Student: How does this minibinder sit on its target, a Clostridium nitroreductase?

Target: MNETLKNIRNRRSTRAFLPEQLNDTDVQDIIEAGIYSPSATNNQPWHFTVIQRKDIIDRLNDAFKNIASKSENEYIRRFADNEKFHVFYNAPTVVLVSGDKNNEAASVDCAAATENMCIAAESLEIGGCWIGLIAHLLNSEEGAEWVKELEIPEGFRQIHALCLGYKKIQVTNAPKRKENTVNYIK

Starting design: MSDDMKELLQLLEDVKKEFKDNVDKGLIAKSLLIDLFGGVVAEEDYELFAEAEDEYDEYYRKVKYG

The two are predicted to dock like this:
Amino acid sequence: MNETLKNIRNRRSTRAFLPEQLNDTDVQDIIEAGIYSPSATNNQPWHFTVIQRKDIIDRLNDAFKNIASKSENEYIRRFADNEKFHVFYNAPTVVLVSGDKNNEAASVDCAAATENMCIAAESLEIGGCWIGLIAHLLNSEEGAEWVKELEIPEGFRQIHALCLGYKKIQVTNAPKRKENTVNYIK
Amino acid sequence: MSDDMKELLQLLEDVKKEFKDNVDKGLIAKSLLIDLFGGVVAEEDYELFAEAEDEYDEYYRKVKYG
Repeated sequence: MNETLKNIRNRRSTRAFLPEQLNDTDVQDIIEAGIYSPSATNNQPWHFTVIQRKDIIDRLNDAFKNIASKSENEYIRRFADNEKFHVFYNAPTVVLVSGDKNNEAASVDCAAATENMCIAAESLEIGGCWIGLIAHLLNSEEGAEWVKELEIPEGFRQIHALCLGYKKIQVTNAPKRKENTVNYIK
Repeated sequence: MSDDMKELLQLLEDVKKEFKDNVDKGLIAKSLLIDLFGGVVAEEDYELFAEAEDEYDEYYRKVKYG
């Protein structure tokens, strides 16, 4: 099995990260993998905001937890109350993934880019985890000030985040795969 | 087993019972609990955590899709 297939099979959602910052070359390689993703009509409708400042990451987490504590969903409220929880799992690098708001394919194209970044990270022995919950903050009314502080360009909406860091816990078992998800026409 | 892992298992079962007649809400609540506790459970419990995730994923898959 070649290295690409191994990395696809080995990739897990990493939810425990070491505090050591990733080196710049590895981060650049991961982002480049996202940039080289295919997109509908080659529109490339993404914007990546790479955050490597712990103070900003922690402020985003605090802002998320403040909104989450007021959620109508009781499980999200319990989430905000857990002092051990960090929405980015204390990752030292967070990539915010934004999509062109006027492009109907932006969510799909951004998902493809994010998965390319996850496979690239695995090939560098870097853990990754998609974070969908942060979109609740960034697309909220309060999120407009965050969009300005983070210098996300106008015309983009927030899709999700990707957390990146060295793995604190090595997850070796894959979740069980569903049966009967493939048929062949031969 | 840590106190966090015990709490997760209890909450997963509570969600299953509470939403037995609304599988989509149950699936969403289960997914949020997995995300919450995935960053909180102790390393010694990670095998149990993975087993629990698989068990409840199979339950909701069976209930939703037959």

Tutor: Binder helices 1 and 2 lie against the target's Tyr75, Ile76, Phe79 and Phe85, with salt bridges to its Arg15 and Lys84. Helix 3 follows the target loop from Ile169 to Lys178. All structures and effects on binding here are computational predictions, not measurements.

Student: What does lysine in place of the binder's Glu18 do?

Tutor: Computed binding goes up sharply. Glu18 hydrogen-bonds to the target's Tyr75, whereas lysine forms a salt bridge with its Glu74, probably a better charge match. The binder's Leu11 also gains contact with target Arg78, and its Leu32 with target Tyr75 and Phe79. This candidate becomes the parent, the base for further changes.

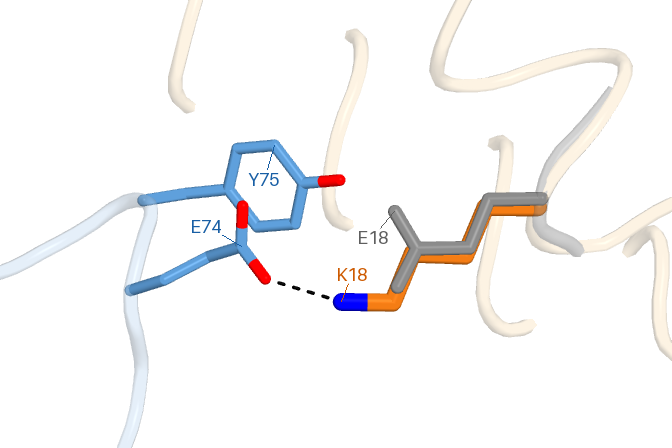
Lysine (orange) in place of Glu18 (gray), with target Glu74 and Tyr75 (blue). Only one of the repeated predictions is pictured each time, with dashes for its possible hydrogen bonds; a bond that most other predictions lack is treated as absent in the text.

Student: And tryptophan in place of Leu11?

Tutor: It scores below the parent. Leucine touches the target's Arg78, and tryptophan adds its Tyr75 and Phe79. But the binder's Phe19, Ala29 and Leu32 lose contacts with those rings while helix 2 makes others, suggesting that the bulk disturbs the fit.

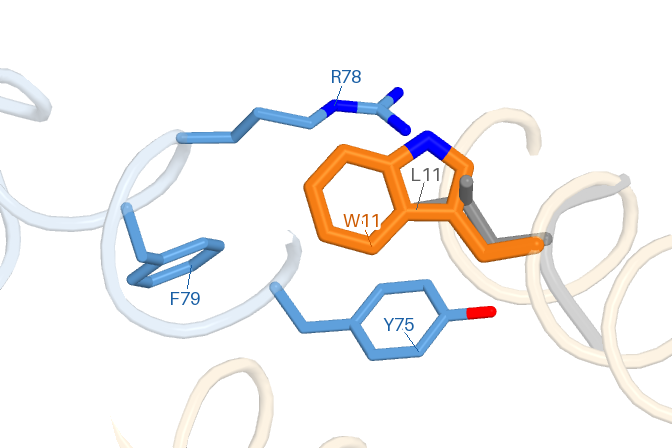
Tryptophan in place of Leu11, with target Tyr75, Arg78 and Phe79.

Student: What about phenylalanine in place of Leu32, with proline in place of both Leu33 and Glu43?

Tutor: That is a large predicted loss, with no reliable placement of the binder. In the parent, both leucines meet the target's Tyr75, and Glu43 its Ile169. Prolines may disrupt the helices, but no change can be singled out.

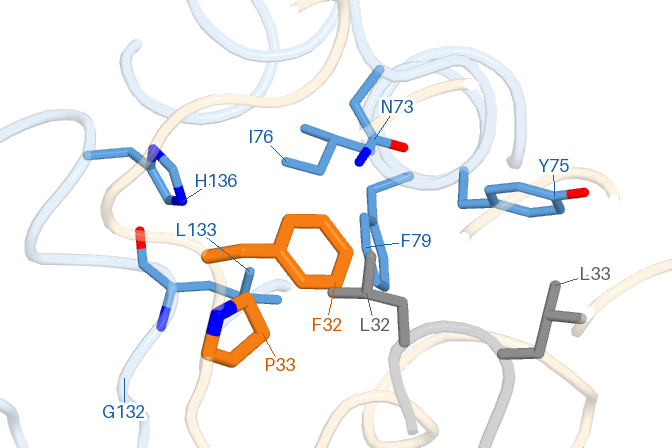
Phenylalanine and proline in place of Leu32 and Leu33, overlaid on the parent's pose near target Tyr75, Ile76 and Phe79.

Student: Proline in place of Val15, serine in place of Ala29 and glutamate in place of Asp54?

Tutor: Computed binding drops steeply, and the pose is uncertain. Val15 and Ala29 lie against the target's Tyr75, while Asp54 hydrogen-bonds to the backbone of its Lys176. Proline within helix 1 is one suspect among these changes.

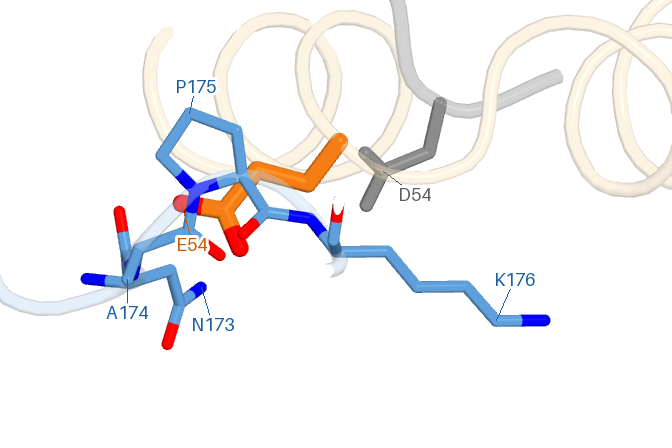
Glutamate in place of Asp54, overlaid on the parent's pose near target Pro175 and Lys176.

Student: How about glutamate in place of both Asp4 and Leu36, with alanine in place of Phe19?

Tutor: The candidate scores far below the parent and has no dependable pose. Asp4 pairs with the target's Lys84, Phe19 meets its Tyr75, and Leu36 nestles among its Arg78, Phe79, Asn82 and Phe85. Losing nonpolar packing is a plausible cause.

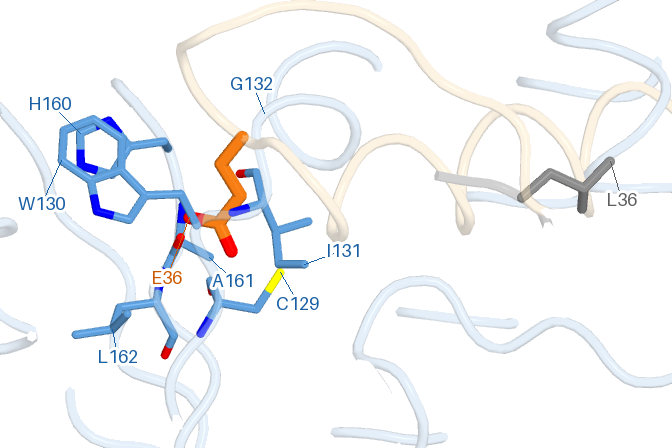
Glutamate in place of Leu36, overlaid on the parent's pose with target Trp130, Ile131 and His160.

Student: Glutamate in place of Leu32, alone?

Tutor: A large predicted loss follows, leaving the pose unresolved. Leucine covers the target's Tyr75, Ile76 and Phe79, a greasy patch where burying a charge is probably costly.

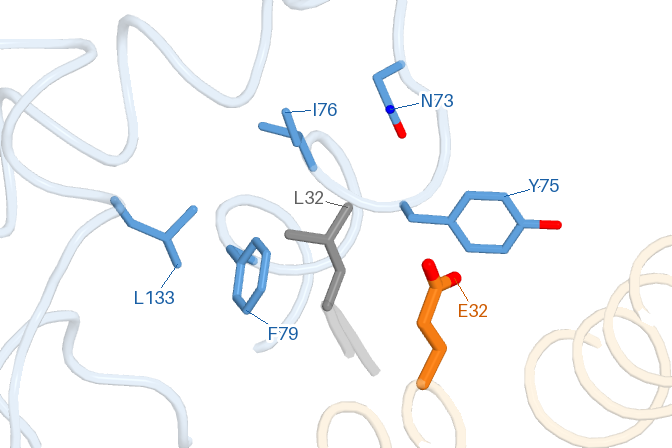
Glutamate in place of Leu32, overlaid on the parent's pose near target Tyr75, Ile76 and Phe79.

Student: And histidine in place of Leu33?

Tutor: Computed binding goes far down, with no trustworthy pose. Leucine rests on the target's Tyr75, and a more polar, rigid ring may fit there poorly.

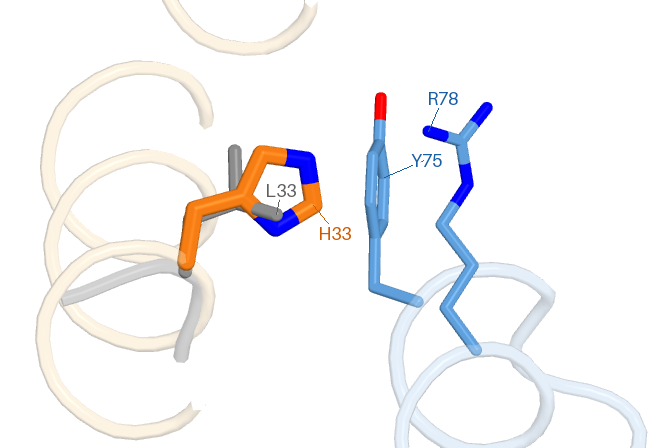
Histidine in place of Leu33, with target Tyr75 and Arg78.

Student: What happens with tryptophan in place of Asp54?

Tutor: It scores above the parent and takes over that role. The hydrogen bond to the backbone of target Lys176 disappears, but packing against that residue remains. A broad ring may suit the lysine's long hydrocarbon stem.

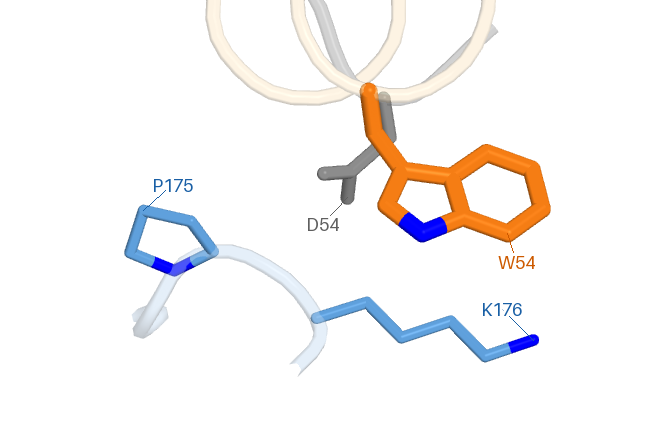
Tryptophan in place of Asp54, with target Pro175 and Lys176.

Student: Leucine in place of Phe19, glutamate in place of Tyr46 and lysine in place of Arg61?

Tutor: Together they bring a heavy predicted loss and an uncertain placement. Arg61 has no consistent contact in this parent, so the likelier cause is losing Phe19's ring against target Tyr75, or Tyr46's against target Ile169 and Val171.

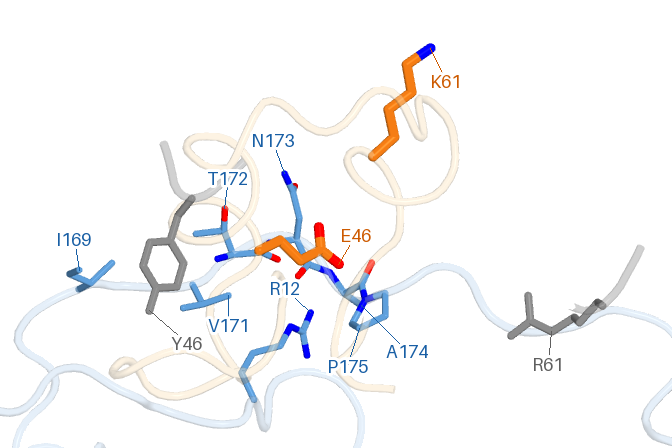
Glutamate and lysine in place of Tyr46 and Arg61, overlaid on the parent's pose near target Ile169, Val171 and Pro175.

Student: Tyrosine in place of Leu11, alanine in place of Gly39 and serine in place of Arg61?

Tutor: This scores well below the parent, without a settled pose. Leu11 meets the target's Arg78, and Gly39 just grazes its Arg15 and Tyr89. Added bulk at either might crowd the interface, though neither is tested separately here.

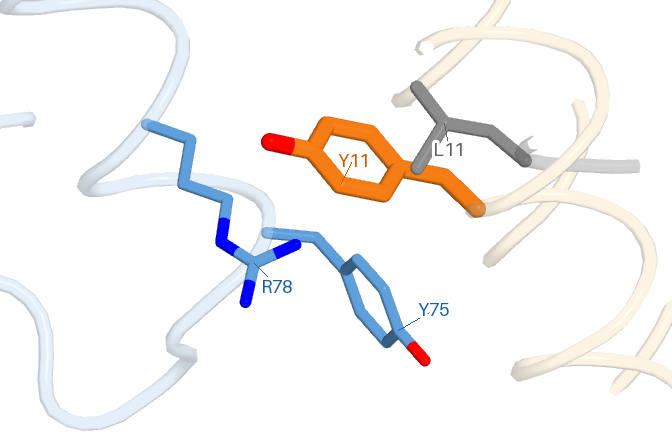
Tyrosine in place of Leu11, with target Tyr75 and Arg78.

Student: What about valine in place of Asp35?

Tutor: Computed binding falls sharply. The backbone hydrogen bond to target Tyr89 survives, but the salt bridge to its Arg15 and the packing on its Phe79 vanish. The negative charge appears to matter.

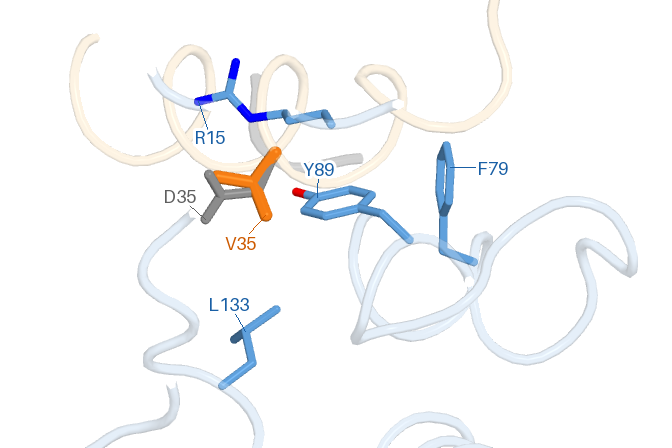
Valine in place of Asp35, with target Arg15, Phe79 and Tyr89.

Student: Arginine in place of Leu32, aspartate in place of Glu43 and serine in place of Glu47?

Tutor: The predicted loss is large, and the binder has no clear placement. Glu43 touches the target's Ile169, while Glu47 has no lasting contact. A charge at binder position 32 again faces the greasy patch, though the other changes may contribute.

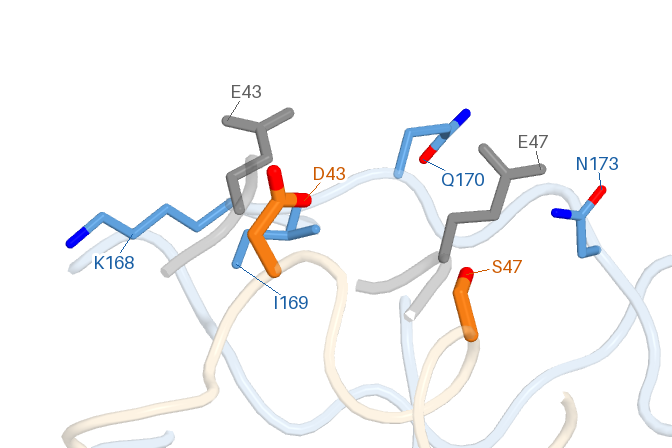
Aspartate and serine in place of Glu43 and Glu47, overlaid on the parent's pose near target Lys168 and Ile169.

Student: Leucine in place of Ala50, aspartate in place of Trp54 and tryptophan in place of Arg61?

Tutor: Computed binding goes up, making this the parent. Where Ala50 and Arg61 have no steady partners, Leu50 reaches target Val171, and Trp61 lies along target Lys176, Arg177 and Lys178. The restored Asp54 regains its hydrogen bond, and the binder's Glu58 now touches target Lys176 too. Wider coverage of the loop may explain the gain, which belongs to the combination.

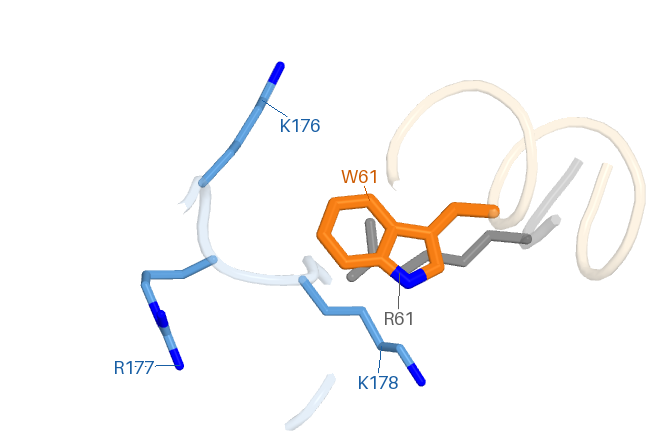
Tryptophan in place of Arg61, with target Lys176, Arg177 and Lys178.

Student: And proline in place of Glu7?

Tutor: It scores far below the parent. Glutamate's salt bridge to target Arg78 is gone, and proline, which makes no steady contact, may also strain helix 1.

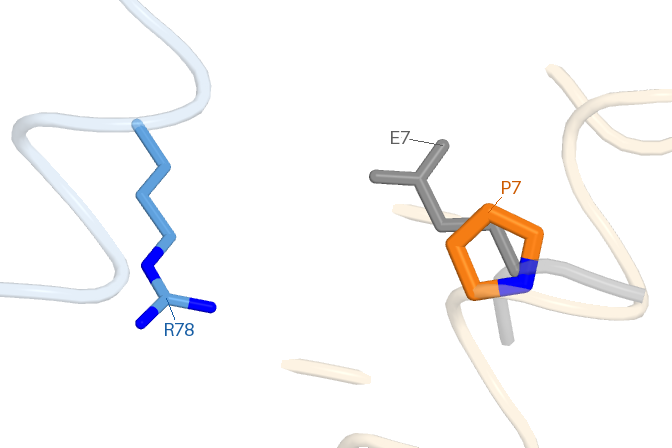
Proline in place of Glu7, with target Arg78.

Student: Proline in place of Asp4?

Tutor: That gives a large predicted loss. The salt bridge to target Lys84 disappears, and the binder's Leu11, Val15 and Phe19 lose their contacts as helix 2 gains others. Helix 1 seems to shift, through either the missing charge or the constrained backbone.

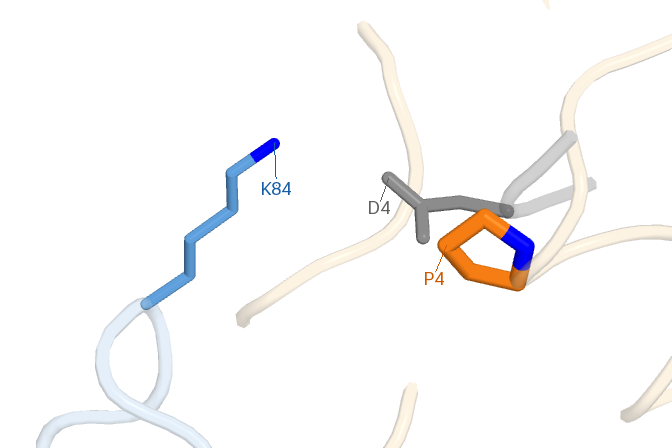
Proline in place of Asp4, with target Lys84.

Student: What about arginine in place of Leu50?

Tutor: Computed binding is about level, so the parent stays. Arginine keeps the contact with target Val171, adds its Pro175 and hydrogen-bonds to the backbone of its Asn173. Repulsion from the target's nearby Arg12 may cancel those additions.

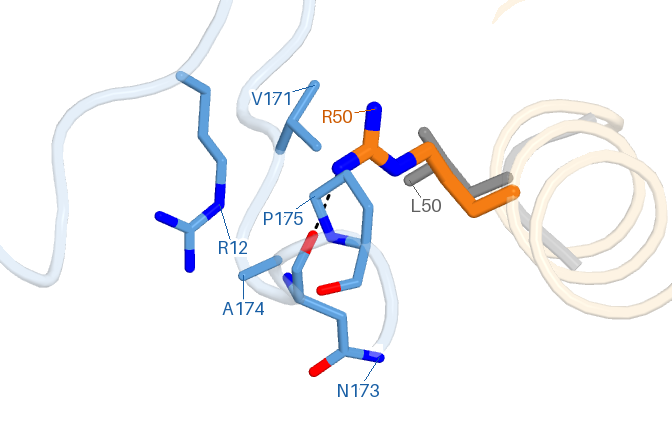
Arginine in place of Leu50, with target Arg12, Val171, Asn173 and Pro175.

Student: Which design comes out best?

Tutor: The one with lysine in place of Glu18, leucine in place of Ala50 and tryptophan in place of Arg61. It scores far above the start, with a confidently predicted interface.

Final design: MSDDMKELLQLLEDVKKKFKDNVDKGLIAKSLLIDLFGGVVAEEDYELFLEAEDEYDEYYWKVKYG

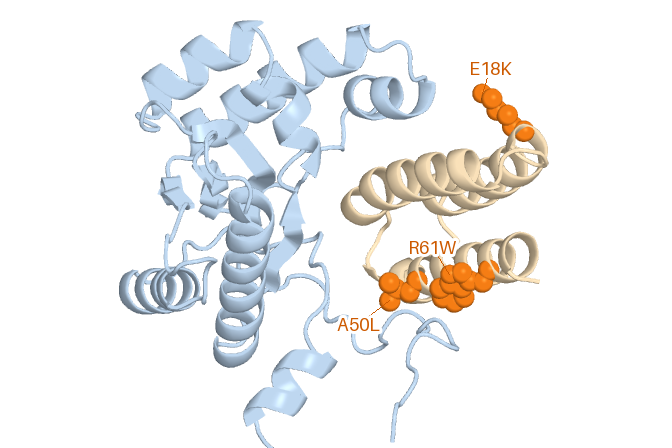
The final complex, with the target pale blue, the binder pale orange and side chains differing from the start as orange spheres.

Student: So what does this target want from a binder?

Tutor: The predictions favor nonpolar side chains around its Tyr75 and Phe79, especially the binder's Leu32 and Leu33, supported by Val15, Phe19 and Leu36. Around these they favor complementary charges: binder Lys18 for target Glu74, and acids at binder positions 4, 7 and 35 for target Lys84, Arg78 and Arg15.

Along the target loop, the favored arrangement combines the binder's Tyr46, leucine or arginine at 50, Asp54 and Trp61, although tryptophan at 54 also helps in an earlier parent. The predictions argue against charged or polar groups on the greasy patch, a bulky ring at binder position 11, and prolines that replace helix 1's salt bridges.